Student: The target is the copper chaperone CopZ: MTAETDTPQTTDSCCSPAGSCHGGAADVRIEPTAQTTAVYEVKGMTCGHCEGAVSSEIAEIAGVTSVEAVAATGQVTVTSEAPLTEEAVRAAVDEAGYELVGRTA

The starting antibody Fv, numbered sequentially along each chain, is: VH: EVQLVQSGAEVKKPGSSVKVSCKASGYTSTGNIFHWVRQAPGQGLEWIGEIFLRSSMTNYNQKFKDRATLTVDKSTSTAYMELSSLRSEDTAVYYCAREIRVKLRGYAFDIWGQGTLVTVSS VL: DIQMTQSPSSVSASVGDRVTITCKASQGIGSNLAWYQQKPGKSPKLLIYAGNNRASGVPSRFSDSGSGTDFTLTISSLQPEDFATYFCQQLHDLPFTFGGGTKVEIK

This is the structural model for those sequences.
Amino acid sequence: MTAETDTPQTTDSCCSPAGSCHGGAADVRIEPTAQTTAVYEVKGMTCGHCEGAVSSEIAEIAGVTSVEAVAATGQVTVTSEAPLTEEAVRAAVDEAGYELVGRTA
Amino acid sequence: EVQLVQSGAEVKKPGSSVKVSCKASGYTSTGNIFHWVRQAPGQGLEWIGEIFLRSSMTNYNQKFKDRATLTVDKSTSTAYMELSSLRSEDTAVYYCAREIRVKLRGYAFDIWGQGTLVTVSS
Amino acid sequence: DIQMTQSPSSVSASVGDRVTITCKASQGIGSNLAWYQQKPGKSPKLLIYAGNNRASGVPSRFSDSGSGTDFTLTISSLQPEDFATYFCQQLHDLPFTFGGGTKVEIK
């Protein structure tokens, strides 16, 4: 908001519904990069160790931003910058030592 | 051929911290999981936690969660275990171990380091 | 935590004897069990894991049986190099817990 000290605190040119900032401009909200979420079923996980192994391998796939593996349900939720191929996910699950059953969501 | 070589024995005072290293040597894959286990004199084995070399993800035995910190240096294939707020009952041999995993068959600790004696005394 | 109760705590035996060691889990662990041998001053050595996977170099006189909660390690004909302490470990749920150990010593 105002940082333009040497030159006028002109602007405040800023940003926000109802916000105040650096000028009279509307607020601009910077949204995170759009993400895709998919849910997979993975066979053979029994505990947090297994969850860690699966999560680690899937997290290495380019574009993956988060992975949540739940041994109790066998479900693995993957968030990524773009949709992942089933082949990439299967390769990661295989490398971790488990079996991808398929995508459920 | 694959070996885990640990840092040398340490003598520590109560209240201090210790950091033990475990370097994988020989040909190794980047998918290794390092486990830490301790054995107090004359006693059994106690699992401390694990760290995944590739992701640095950790799981801790809740008993140690507030005092143990596991880290890895991927460039040297070295795992570290730091234990803080040491007490006399932390006197033990500390082992690192590598996990062997076979798809749909199971896993265990197939390669163990030589152990690091940590003695906590005033 | 899953408790692993190992028995006996020690056994005195002669070369050639059959030795059995039992390990009981406080809840079902499927076949997620490993057996280790430890000699004085040495690291544990993996013997058998996951019900039927004998580690490389482990003699066939070592075998295991069981699933669920009750497990047995058998040494069919004890050799001089088998005098050691043996531990079971469950790898079903965190924390991975060990049995208290069984010392096999010379009679």

Tutor: Every structure and outcome here comes from prediction rather than measurement.

Student: Can VH E50L with VL A55G be regarded as beneficial for binding?

Tutor: No, the pair is predicted to be detrimental and is dropped. VH E50 hydrogen-bonds to target H49, which leucine's side chain cannot do, while VL A55 has no lasting contact. The variant cannot be placed reliably, so the cause is uncertain.

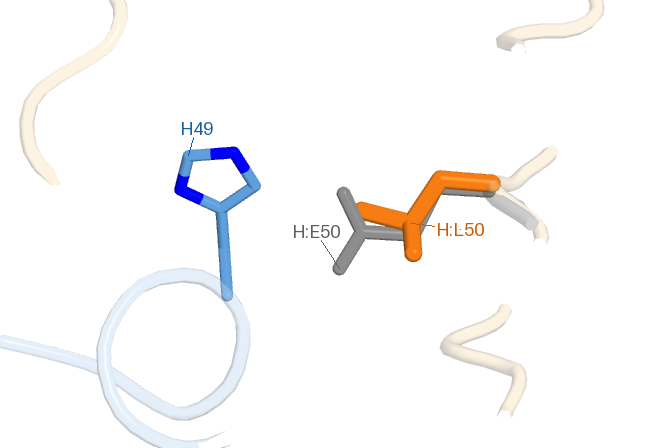
VH E50L beside target H49, with the old side chain gray, the new orange and the target blue. Only one of the repeated predictions is pictured each time, with dashes for its possible hydrogen bonds; the discussion ignores those that don't recur across predictions.

Student: Does VH Y107F with VL L94Y improve, impair or maintain binding?

Tutor: It likely improves it, and becomes the working design. VH 107 still rests against target H49. VL Y94 keeps leucine's contacts with target G48 and H49, adding a hydrogen bond to the latter's backbone. That bond may help, though the pose also moves.

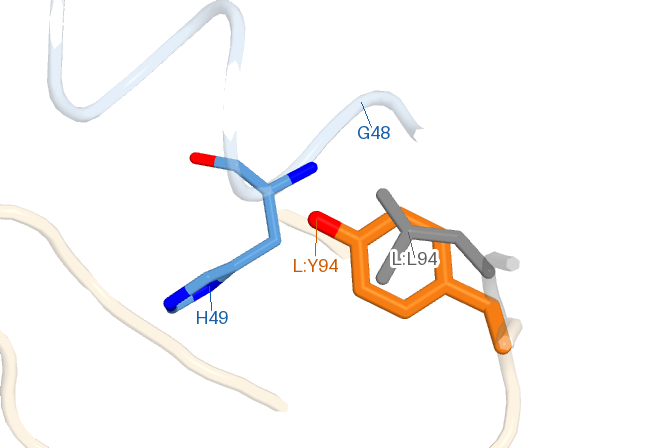
VL L94Y beside target G48 and H49.

Student: What would you expect from VL I29V, S31N and N32Y?

Tutor: Expect roughly unchanged binding, so none is kept. Only VL Y32 reaches the target, touching T46 without evident benefit.

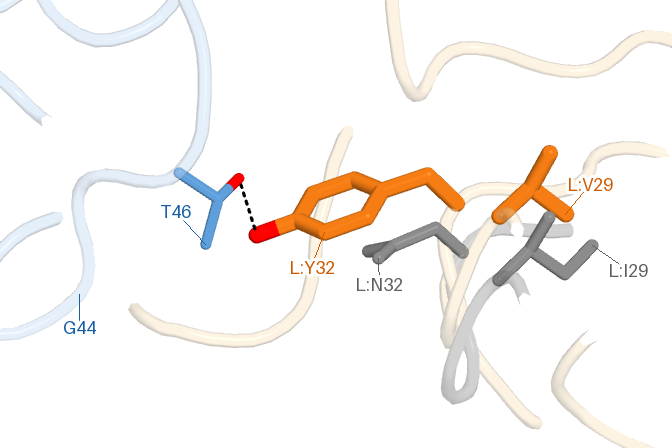
VL N32Y and I29V with target G44 and T46.

Student: Does the variant with VH R101T and VL F96G retain less affinity than the working design?

Tutor: Yes, it is predicted to retain less. VH 101 loses its hydrogen bond to target A96's backbone, VL 96 loses its ring against target H49, and the binder repositions. Either shortening could be responsible.

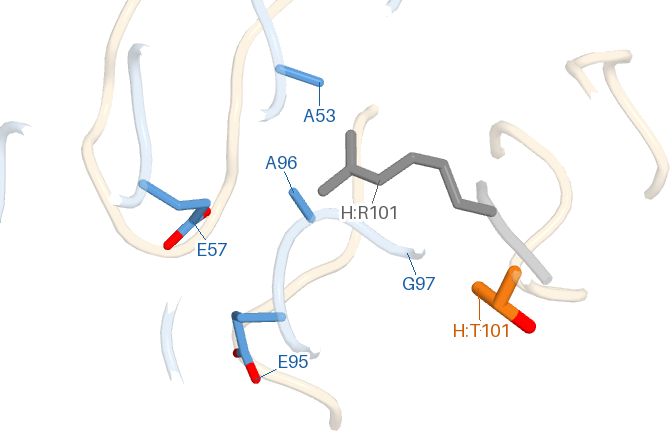
VH R101T with target A53, A96 and G97.

Student: Rate VH E50L with VL N32Y and F96M as positive, negative or null for affinity.

Tutor: Positive, most likely, and all three are kept. VL Y32 now hydrogen-bonds to target T46 and lies against C47 and C50. VL M96 maintains contact with target H49, while VH L50 gives up the hydrogen bond there. Two of these swaps appear in earlier variants that bring no gain, so their value seems to depend on their neighbours.

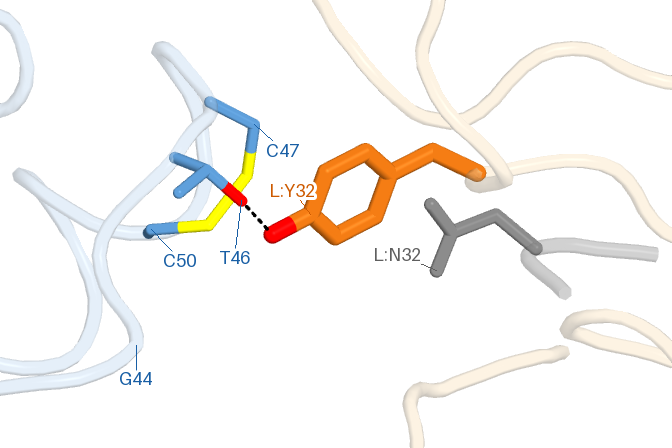
VL N32Y beside target T46, C47 and C50.

Student: Does the antibody bind better with VH R101Y and L104T?

Tutor: No, the prediction is worse. VH L104 pairs backbone to backbone with target G97 and leans on Y98 and E99; threonine does neither. VH Y101 bonds to target G97 instead of A96 and Y98, and VH K103's salt bridge to target D94 disappears. The CDR-H3 loop apparently loosens.

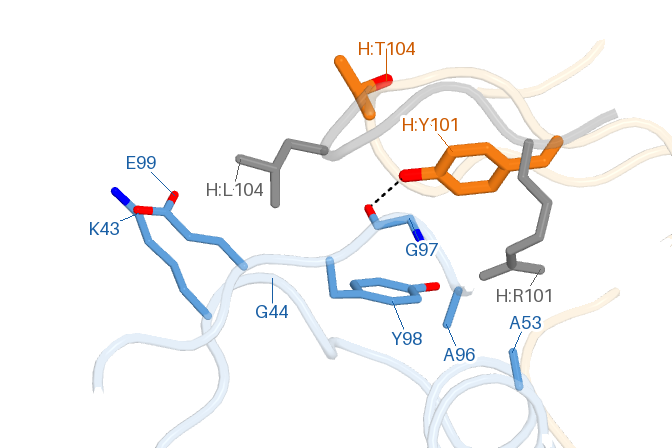
VH R101Y and L104T with target A96, G97, Y98 and E99.

Student: Can VH S29F with R105Q be regarded as beneficial?

Tutor: Yes, the pair is predicted to help, and both stay. Neither position holds the target before or after. VH F107 gains contact with target C50, but the contacts offer no direct explanation.

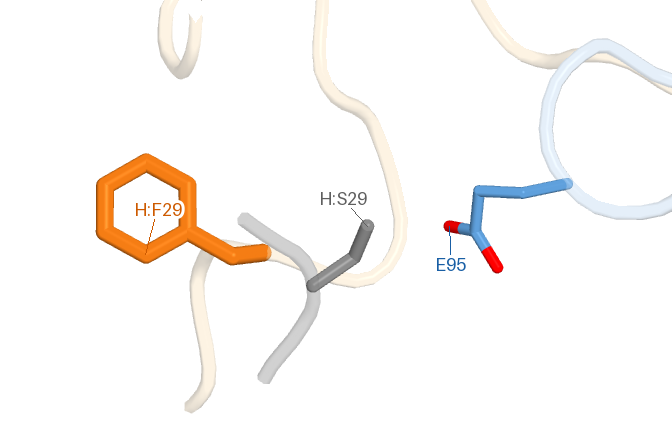
VH S29F with target E95.

Student: Estimate whether combining VH L50F, E99Q and K103S improves, impairs or maintains binding.

Tutor: It likely impairs it greatly, leaving no dependable pose. Serine cannot reproduce VH K103's salt bridge to target D94, glutamine removes VH E99's charge beside target H49, and phenylalanine may crowd that histidine. Their effects cannot be separated.

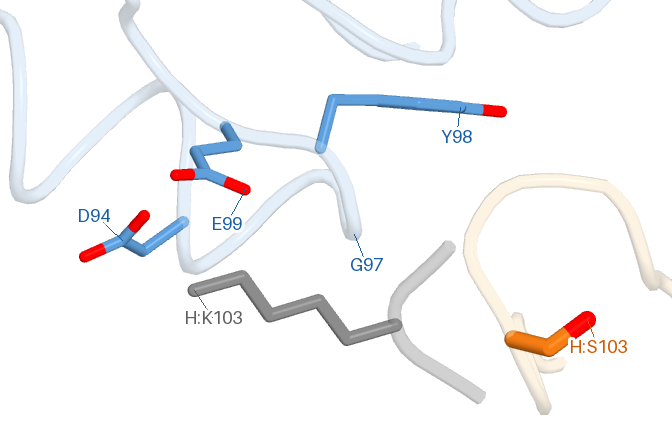
VH K103S, laid onto the earlier design's pose, with target D94 and G97.

Student: What would you expect from VH F107Y with VL Y32N and Y94L?

Tutor: Expect much weaker binding. These reversions cost VL 32 its packing against target T46, C47 and C50, and VL 94 its hydrogen bond to target H49. VH Y107 bonds to target T46 but leaves H49, and VH L104 loses its backbone bond. The three aromatics seem to matter as a group.

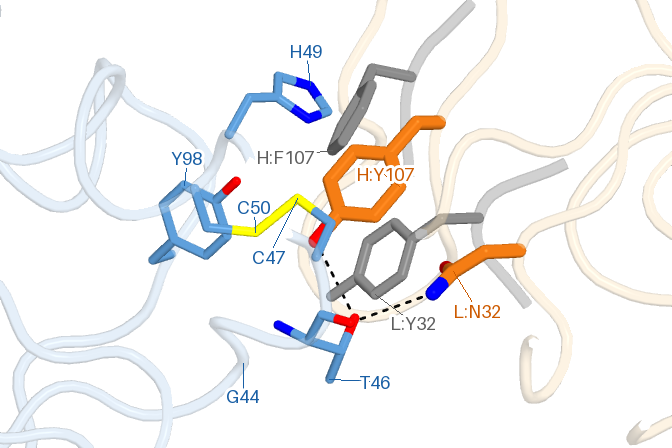
VH F107Y and VL Y32N with target T46, C47, H49 and C50.

Student: Does the VH L50E and F52Y variant retain less affinity?

Tutor: Yes, less, as modelled. The restored glutamate only grazes target H49. VH Y52 leaves target G52 and A53 for E60 while still touching S56. Perhaps the added hydroxyl prevents a close fit against those small helix residues.

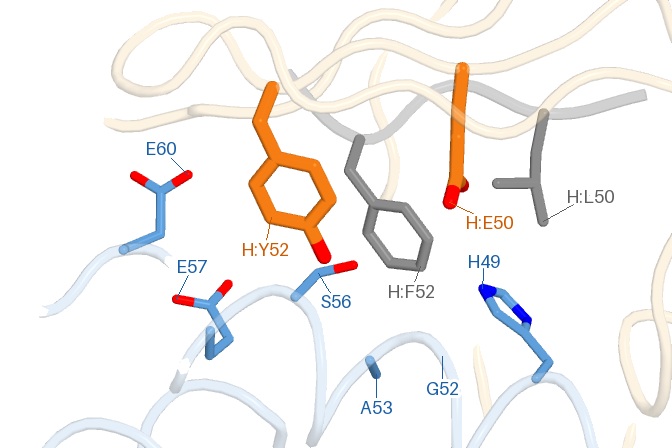
VH F52Y and L50E with target H49, G52, A53, S56 and E60.

Student: How would you rate VH L50K and R101S with VL Y32R for affinity?

Tutor: Strongly negative, most likely, with no trustworthy pose. The swaps remove the arginine that bonds to target A96 and the ring covering target C47 and C50. They also put positive charges near target H49 and these cysteines, where burial may be costly.

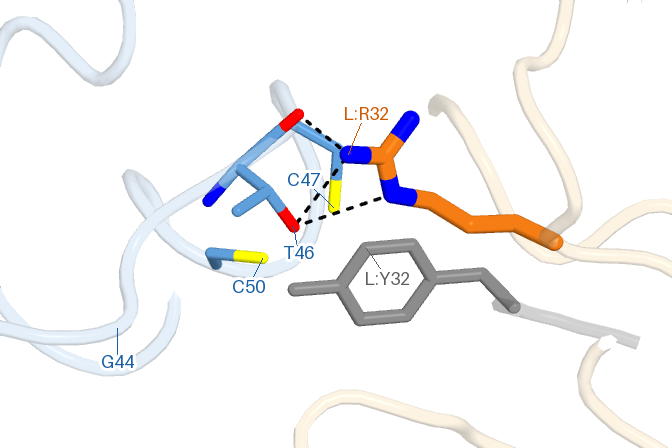
VL Y32R with target T46, C47 and C50.

Student: Is binding better with VH N32E and L50K?

Tutor: No, it is predicted to be far worse. VH E32 makes no stable contact. VH K50 gains a hydrogen bond to target H49, but VH F52 leaves target G52 and A53, and VH S55 trades its bond to target S56 for E60. New polar contacts apparently cannot replace that fit.

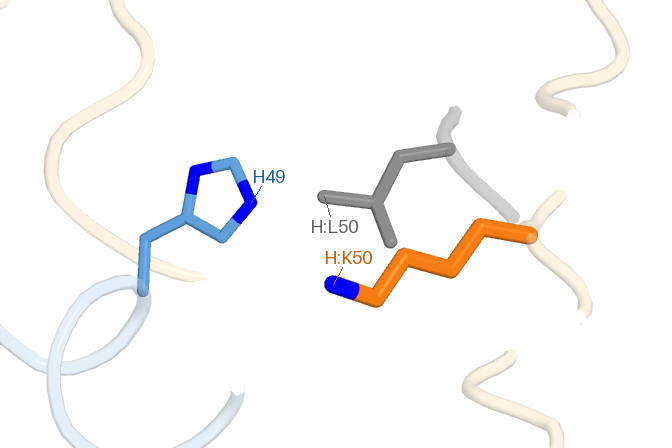
VH L50K beside target H49.

Student: Can VH F34M with L53V be considered beneficial?

Tutor: Yes, by prediction, and both join the working design. Neither position steadily touches the target before or after. They might adjust the neighbouring loops, but the contacts do not explain the gain.

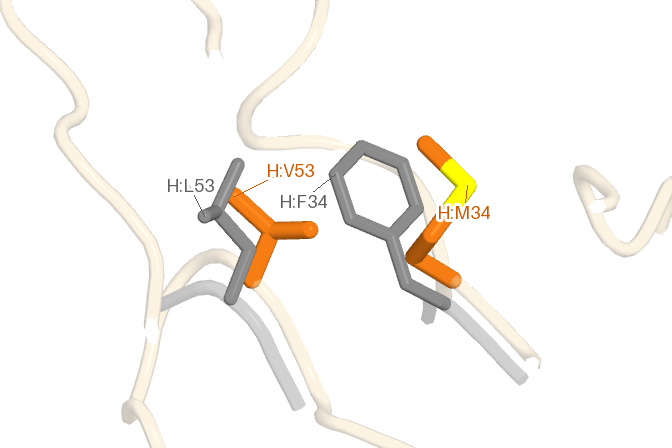
VH F34M and L53V, with no target residue close enough to draw.

Student: What is your estimate for VH F52H with M57K?

Tutor: It likely impairs binding. VH F52 covers target H49, G52, A53 and S56, whereas histidine keeps only S56. VH K57 loses methionine's contact with target S56. This helix face seems to prefer nonpolar partners.

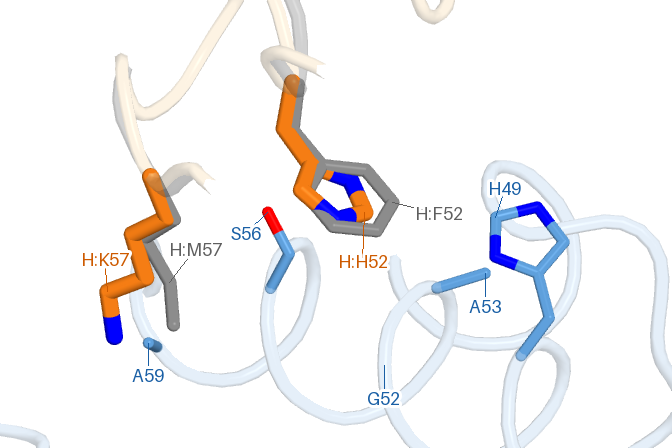
VH F52H and M57K with target H49, G52, A53 and S56.

Student: What would you expect from VH K103F with VL D93L?

Tutor: Expect weaker binding, probably. VH F103 touches target G97 and Y98 but forfeits the salt bridge to D94. VL L93 loses aspartate's hydrogen bond to target G48's backbone. Hydrophobic bulk appears a poor substitute for these polar links.

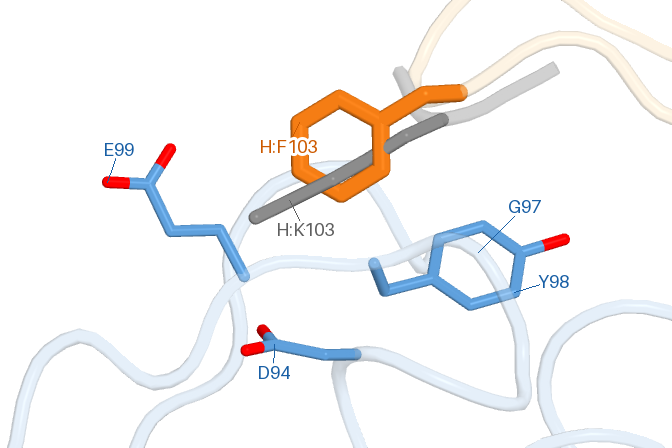
VH K103F with target D94, G97 and Y98.

Student: Which design comes out best overall?

Tutor: The one carrying VH S29F, F34M, E50L, L53V, R105Q and Y107F, with VL N32Y, L94Y and F96M. It is predicted to bind far better than the start: VH: EVQLVQSGAEVKKPGSSVKVSCKASGYTFTGNIMHWVRQAPGQGLEWIGLIFVRSSMTNYNQKFKDRATLTVDKSTSTAYMELSSLRSEDTAVYYCAREIRVKLQGFAFDIWGQGTLVTVSS VL: DIQMTQSPSSVSASVGDRVTITCKASQGIGSYLAWYQQKPGKSPKLLIYAGNNRASGVPSRFSDSGSGTDFTLTISSLQPEDFATYFCQQLHDYPMTFGGGTKVEIK

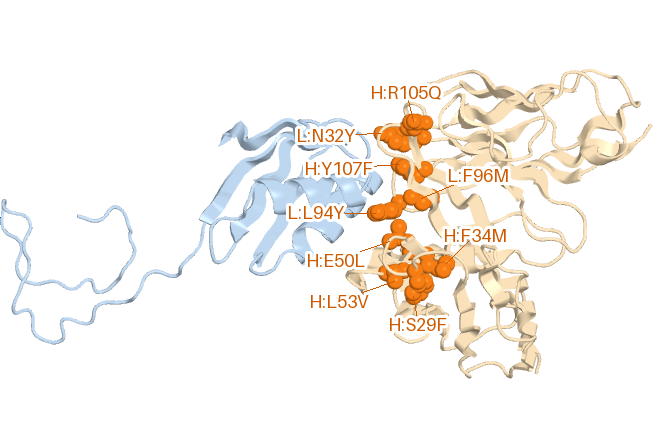
The final complex, target pale blue and binder pale orange, with changed side chains as orange spheres.

Student: What does this target want from a binder?

Tutor: The predictions favor surrounding target T46 to C50, especially H49, with rings and hydrogen-bond partners: VL Y32, D93 and Y94, and VH E99 and F107, with VL M96 alongside. Along the target helix, they favor nonpolar VH F52 and M57, with VH S55 bonding to target S56 and VH R54 pairing with target E57 and E95. Target D94 to E99 suits long, basic VH R101 and K103, plus hydrophobic VH L104 with its backbone bond.

Judging from combined swaps, avoid lysine or phenylalanine at VH 50, more polar rings at VH 52, and short side chains at VH 101, 103 or 104. Positions outside the interface can also raise predicted affinity.